# A helical minibinder against a Spirochaetales nucleotidyltransferase

Our target is a Spirochaetales nucleotidyltransferase, or possibly one domain of it: MEERLTLLRQQCVAAIEDFERALSYNFASLDSELLDILRNGQAQKFEFTVEICWKTLKEFIFKTHGFDLISPKAVIKKYFELGYLNYEELDRFLHALDIRNSFSHIYNKAVFLELYNQIITYKGFFPQILKKMD

Our starting binder has 82 residues: MSERQRRFAELWNRLFELIERLQKGEDEEEVAEELIEVGFELAFFFYKYGGFDYEEAKEFFERILRVLARVLEEKKKKKKKK

Structure prediction before any mutation:
């Protein structure tokens, strides 16, 4: 159990660093198709980051507070109820879960671009959430 | 994170690095070979695990090939202008 939380935290830090790095690449001379490939990769990094973050929080809550929660939204709401998040952070993380769930249904170009524009606003968000665990 | 998820993340990391090297003009033949390999692996991953049908996976891979072809043609034109 202690090894599991430690592993998940390490994976979460790595995923966050990968996502932040993906958003920082300077592809200033990209043609449109290369830019589309980059955006797909950034979206995949976001999806993995959301996934590992809520699973890490699930394990943290279980180990520290004894709650064994099943759904991602239940985990994030409990993290808020326990005092780790303010309301804005709660709302943003719940929205991140909605964005991730949208990817599970199929990639449509128009829908993808709308989601992508929301995804890039998460630069810097997940590092703040991870710090809450001390 | 499953082994599958870890591999997918690593493929994207490699793709980003290869694209950056390609734009810098470093090791073009090696980069081209690896970009084709990584592109195929990503397309296959999308087809097998990502909900893409055959046409969607094929289009993803063809896009990578078109990008590579354009970059290599641009390098030829720049060499001729020198």
């Amino acid at each position: 159990m202690e090894e599991r939380l430690t592993l998940l935290r390490q994976q979460c830090v790595a995923a966050i660093e990968d996502f932040e790095r993906a958003l920082s690449y300077n592809f200033a001379s990209l043609d449109s198709e290369l830019l589309d490939i980059l955006r797909n990769g950034q979206a995949q990094k976001f999806e993995f980051t959301v996934e590992i973050c809520w699973k890490t929080l699930k394990e943290f809550i279980f180990k520290t507070h004894g709650f064994d929660l099943i759904s991602p939204k239940a985990v994030i709401k409990k993290y808020f109820e326990l005092g780790y998040l303010n309301y804005e952070e709660l709302d943003r993380f719940l929205h991140a879960l909605d964005i991730r769930n949208s990817f599970s249904h199929i990639y449509n170009k128009a829908v993808f671009l709308e989601l992508y524009n929301q995804i890039i606003t998460y630069k810097g968000f997940f590092p703040q959430i991870l710090k809450k665990m001390d | 994170m499953s082994e599958r998820q870890r591999r997918f993340a690593e493929l994207w990391n490699r793709l980003f690095e290869l694209i950056e090297r390609l734009q810098k003009g470093e090791d073009e033949e090696e980069v081209a070979e690896e970009l084709i390999e990584v592109g195929f692996e990503l397309a296959f991953f999308f087809y097998k695990y990502g909900g893409f049908d055959y046409e969607e996976a094929k289009e993803f891979f063809e896009r990578i090939l078109r990008v590579l072809a354009r970059v290599l043609e641009e390098k030829k034109k720049k060499k001729k202008k020198k």

The site is mostly helical. Binder helix 1 runs from the target's F48, past its D18 and K45, to a largely nonpolar patch formed by A22, Y25, F27, L34 and L38. Binder helix 3 meets the target's I37 and L34 and the acidic D31 and E33.

All the structures here are computed, and any gain or loss in binding is a prediction, never a measurement. We compare each variant with the parent sequence, meaning the best design up to that point.

## The two helices that face the target

We begin with A9I/E20S/R63Q/I64T. Binder A9 makes a backbone hydrogen bond with target K45, E20 rests on target Y25, R63 lies against target E33 and I37, and I64 grazes that same I37. The variant ranks far lower, and the starting design stays. No reliable pose emerges, so we cannot say which change does the damage.

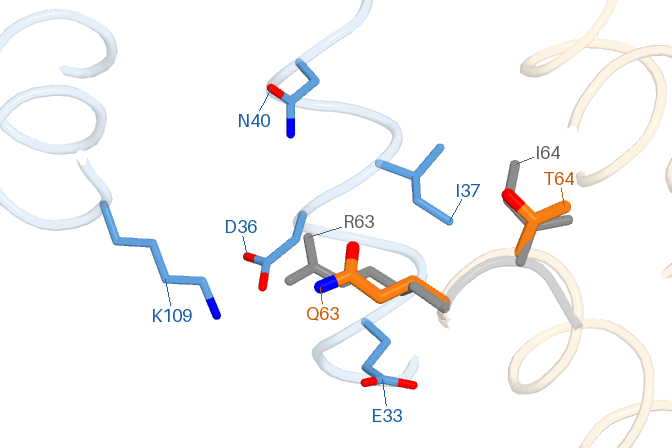
R63Q and I64T laid onto the earlier pose near target E33, D36 and I37, with old side chains gray, new ones orange and target residues blue. Here and below, any dashes link polar atoms that lie close in one sampled model; a bond that most other predictions lack is treated as absent in the text.

Next is a single change, I19V, where the isoleucine touches target F27 and L34. This is superior by the score and becomes the parent sequence. Valine keeps both partners and adds target L30 and L38, while binder I64 settles against target I37. Losing one methyl group probably lets the helix sit closer to the patch.

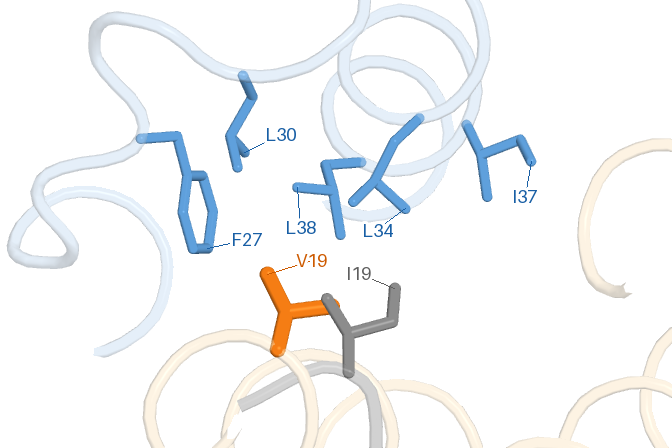
I19V among target F27, L30, L34, I37 and L38.

Now consider Q5V/A9E/F16S/Q23I. Binder Q5 brushes target F48, A9 bonds to target K45, and Q23 bonds to the backbone of target N26 and touches L30. Binder F16 nestles among target A22, Y25, F27, L38, G41, Q42 and K45. The result is far inferior by the score, with no dependable model of the complex. Replacing that ring with a small polar serine is the obvious suspect, although the other changes may contribute.

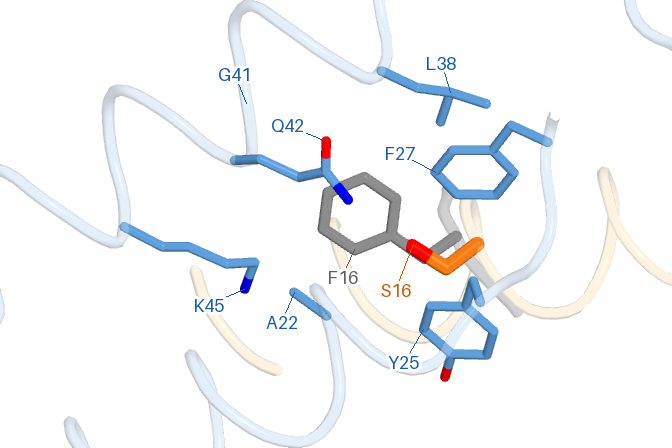
F16S with target A22, Y25, F27, L38, G41, Q42 and K45.

In Q5E/I64L, the old glutamine has only slight contact with target F48, and the isoleucine sits on target I37. The pair ranks higher, and we keep both. E5 now lies against target F48, L64 stays on target I37, and binder V67 reaches target D31, though binder R66 loses its salt bridge to target E33. Closer packing may explain the gain, as may leucine's greater liking for helices.

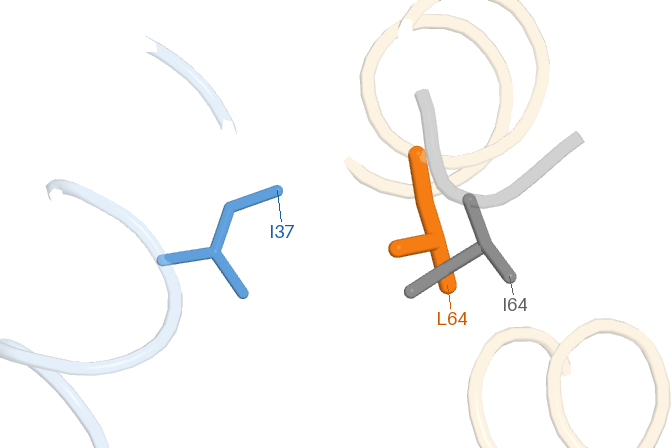
I64L beside target I37.

L15Y/F60Y alters binder residues that touch target L38 and I37, respectively. It ranks much lower, and its placement on the target is uncertain. Both changes bring a hydroxyl toward nonpolar surface, and position 15 also grows considerably, so crowding or an unsatisfied polar group could be responsible.

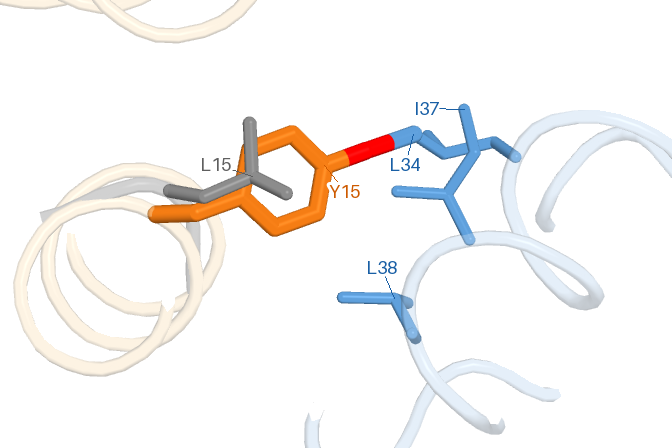
L15Y near target L34, I37 and L38.

With S2T/A9S, we change a serine that has no lasting target contact and the alanine whose backbone bonds to target K45. The score is essentially level, so the parent sequence stands. T2 stays clear, while S9 keeps the backbone bond and adds hydrogen bonds to target D18 and K45. Why no gain? Perhaps those bonds merely replace bonds to water.

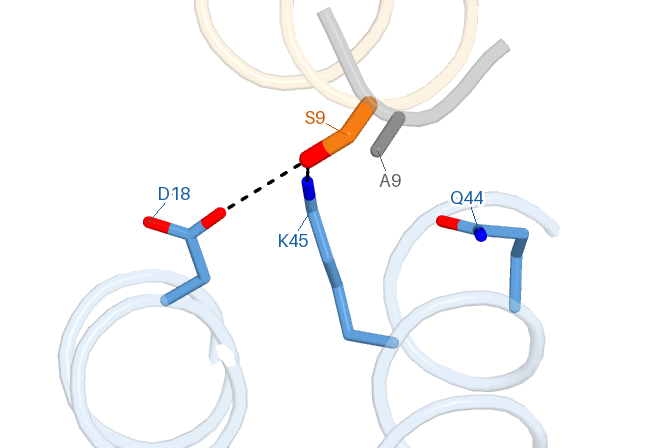
A9S with target D18, Q44 and K45.

## The nonpolar patch and its acidic border

F16N/R63K replaces the ring lying among target A22, Y25, F27 and L38, along with an arginine that here touches target I37 and forms a salt bridge with target D36. This variant is far inferior by the score and yields no trustworthy pose. Lysine preserves the charge, whereas asparagine gives up a broad nonpolar surface, so position 16 is the likelier cause.

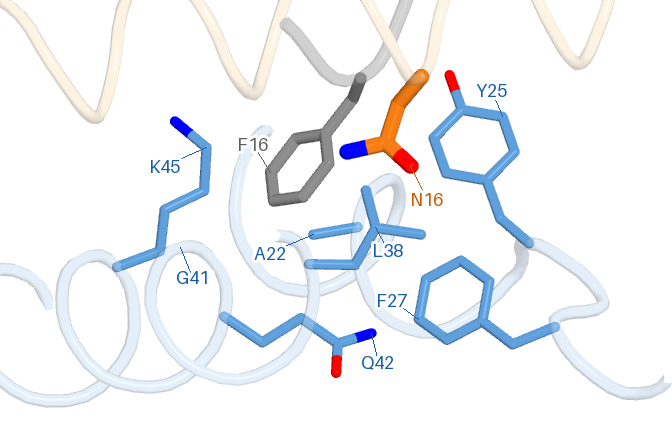
F16N facing target A22, Y25, F27, L38, G41, Q42 and K45.

We turn to F40L/V67A. Binder F40, on helix 2, makes no steady contact with the target, while V67 meets target D31, E33 and L34. The variant ranks higher and is our new parent sequence. A67 still touches target D31 and L34, and binder R66 regains its salt bridge to target E33. Alanine may give helix 3 room to settle, but L40, though still away from the target, could help through the binder's fold.

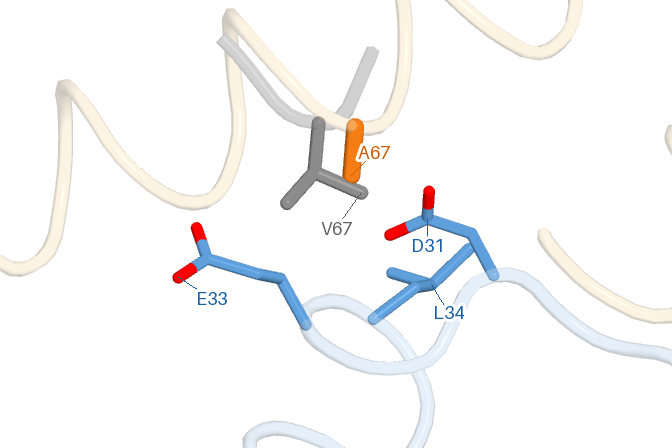
V67A next to target D31, E33 and L34.

L15I/V19I changes the leucine on target L38 and the valine among target F27, L30, L34 and L38. It is inferior by the score, and we leave it behind. I15 only skims target L38, and I19 misses target F27. On helix 3, R63 loses target I37 and R66 loses its salt bridge. This fits the earlier preference for valine at 19, though branching near the backbone at 15 may also hurt.

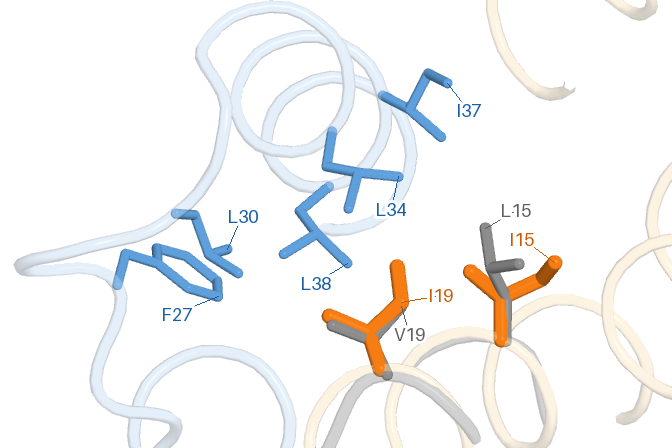
V19I and L15I with target F27, L30, L34, I37 and L38.

Then comes W12I/L15M/F16Y/E56N. Binder W12 covers target I37, G41 and Q44, L15 touches target L38, F16 occupies its pocket beside target Y25, and E56 has no stable partner on the target. The variant ranks far lower, without a convincing pose. Neighboring contacts change together here, so either the lost tryptophan surface or the added hydroxyl could matter, as could the methionine.

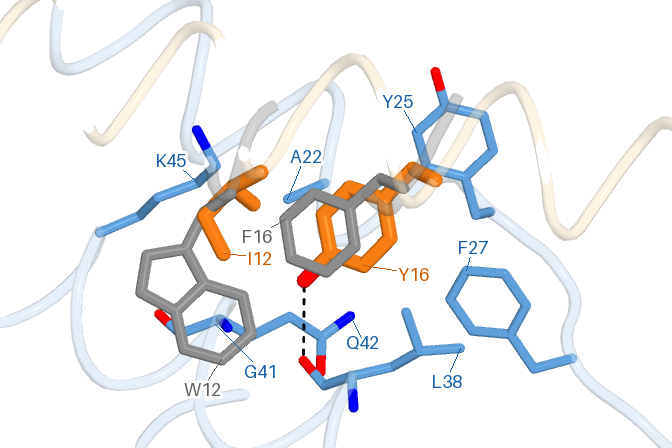
F16Y and W12I, with target A22, Y25, F27, L38, G41, Q42 and K45.

## Around target D18, K45 and F48

In F8L/N13D/G51D/L65K, binder F8 starts against target Q44 and N13 hydrogen-bonds to target D18 and K45. G51 and L65 do not engage the target. The score is about the same, and nothing is carried forward. L8 hardly reaches target Q44, and on helix 3, A67 gains target E33 while R63 loses target I37. D13 forms a salt bridge with target K45 but puts its negative charge near target D18, so attraction and repulsion may cancel.

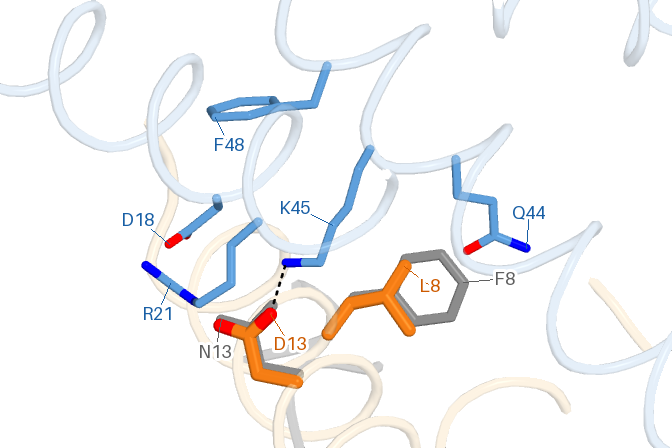
N13D and F8L near target D18, R21, Q44, K45 and F48.

F8L/A9S/E74M/K75L revisits the ring on target Q44 and the alanine at target K45, and replaces two charged helix 3 residues without steady target contacts. This combination is superior by the score, and all four changes enter the parent sequence. S9 again bonds to target D18 and K45, L8 touches target Q44 only lightly, and binder R63 loses contact with target E33. M74 and L75 hold no contact with the target. F8L and A9S have each appeared in a level variant, and the contacts do not explain this gain.

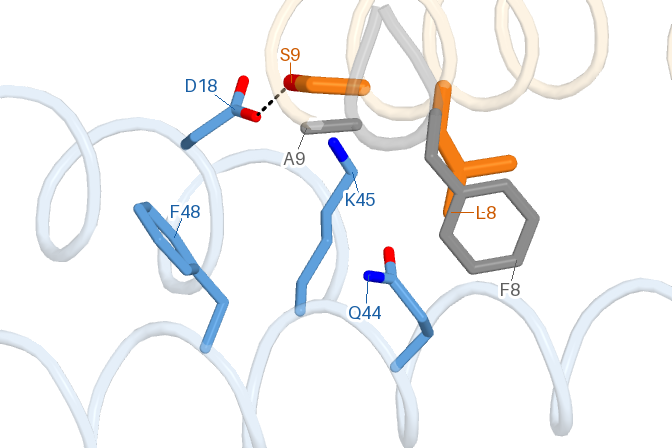
A9S and F8L with target D18, Q44, K45 and F48.

Take M1S/E56Q. Binder M1 touches target F48 and makes a backbone hydrogen bond with target Q11, while E56 has no regular contact. The variant ranks about level, and the parent sequence remains. Neither new residue engages the target, which suggests that the contacts at the binder's tip contribute little.

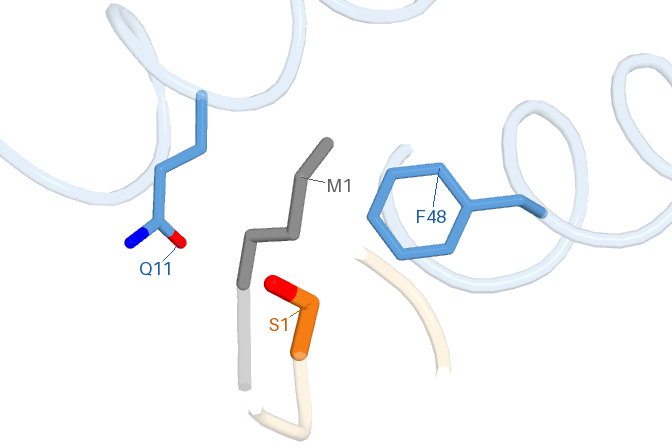
M1S near target Q11 and F48.

## Along helix 3 and across to helix 1

K78A removes a lysine near the binder's C terminus that has no persistent target contact. The score hardly moves, and we keep the lysine. Alanine makes no contact either, so the interface presumably has little to respond to.

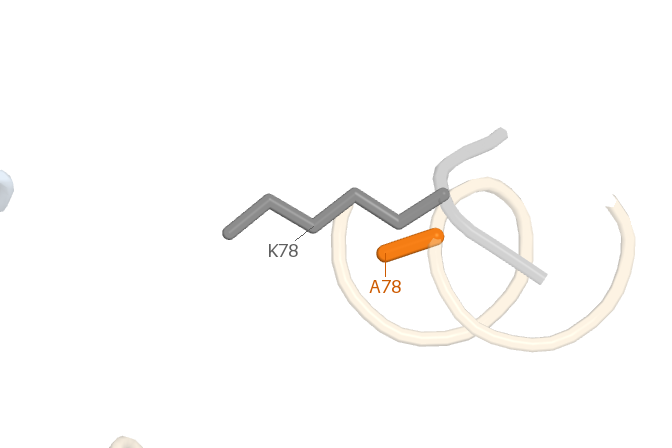
K78A, with no target residue close enough to draw.

L8H/F16M/L64W/R70N spans both helices. Binder L8 grazes target Q44, F16 fills its pocket, L64 rests on target I37, and R70 forms salt bridges with target D31 and E33. The variant is far inferior by the score, and the pose shifts. H8 bonds to target Q44 and touches F48, while W64 meets target I37 and N40. But M16 retains only target Y25, N70 scarcely reaches target E33, and binder E5 and S9 lose their hold on target F48 and K45, respectively. The new contacts apparently cannot repay the lost packing and charge pairing.

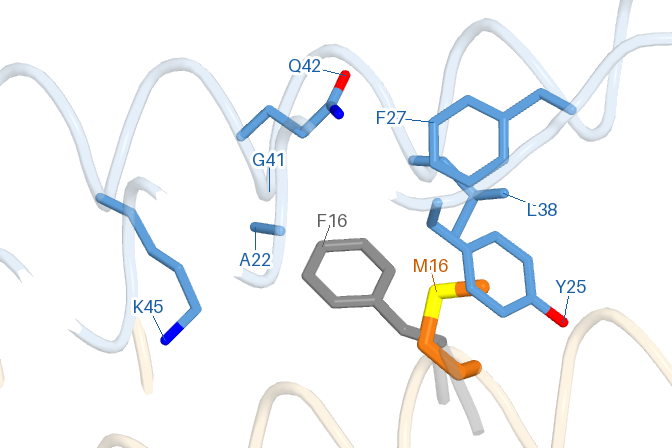
F16M with target A22, Y25, F27, L38, G41, Q42 and K45.

In N13S/G39A/F45A/V71T, binder N13 bonds to target D18 and K45, and V71 lightly touches target D31 and L34. G39 and F45, on helix 2, do not engage the target. The variant ranks higher and becomes the parent sequence. S13 keeps both bonding partners, while T71 bonds to the backbone of target D31 and rests on L34. Binder L8, Q23 and L68 gain contacts with target F48, the A28 backbone and L34, respectively, while W12 loses target N40 and R66 its salt bridge. The threonine's hydrogen bond is a plausible contributor, but the helix 2 alanines could also act through the fold.

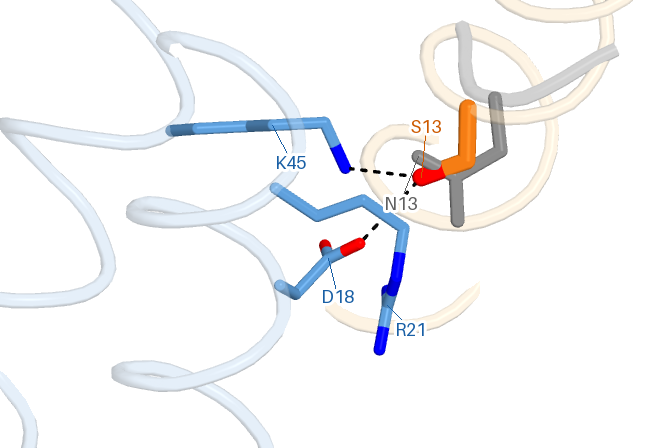
N13S near target D18, R21 and K45.

V19T puts a hydroxyl in place of a methyl on the valine that touches target F27, L30, L34 and L38. It ranks about equally, so valine stays. Threonine keeps target F27 and L30 but loses L34 and L38. Taken with the isoleucine results, this suggests that size matters more here than being strictly nonpolar.

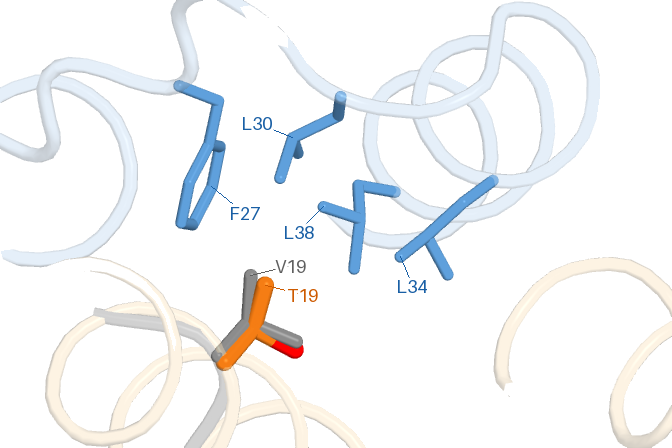
V19T among target F27, L30, L34 and L38.

## What this target wants

The best design overall carries Q5E/F8L/A9S/N13S/I19V/G39A/F40L/F45A/I64L/V67A/V71T/E74M/K75L. It ranks far higher than the start, and its interface is predicted with confidence.

Here is its sequence: MSERERRLSELWSRLFELVERLQKGEDEEEVAEELIEVALELAFAFYKYGGFDYEEAKEFFERLLRALARTLEMLKKKKKKK

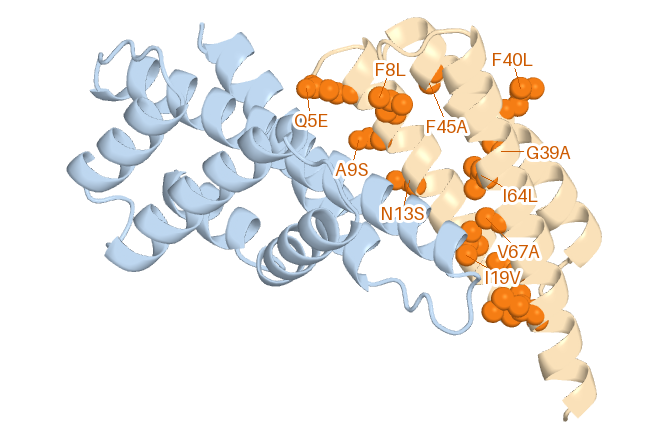
The whole final complex, with the target pale blue, the binder pale orange and side chains that differ from the start as orange spheres.

The predictions favor a nonpolar center on binder helix 1: W12 over target I37 and G41, L15 on target L38, F16 in the pocket beside target Y25, and a compact valine or threonine at 19. Every variant replacing F16 ranks far lower, and every one replacing L15 ranks lower too, although these changes always come with others.

Facing target D18 and K45, the favored design has small neutral hydrogen-bonding residues, serines at binder positions 9 and 13. Aspartate at 13 shows no advantage in the combination tried.

On helix 3, the predictions favor binder F60 and L64 against target I37, with a small A67 and a nonpolar L68 at target L34. Binder R63 and R70 pair with target E33 and D31, and T71 bonds to the target backbone.

The changes to be wary of are replacing F16, adding bulk at 15 or 19, and removing those arginines. Extra hydrogen bonds alone do not assure better predicted binding, so the computed results favor preserving the close nonpolar fit and matching polar groups around it.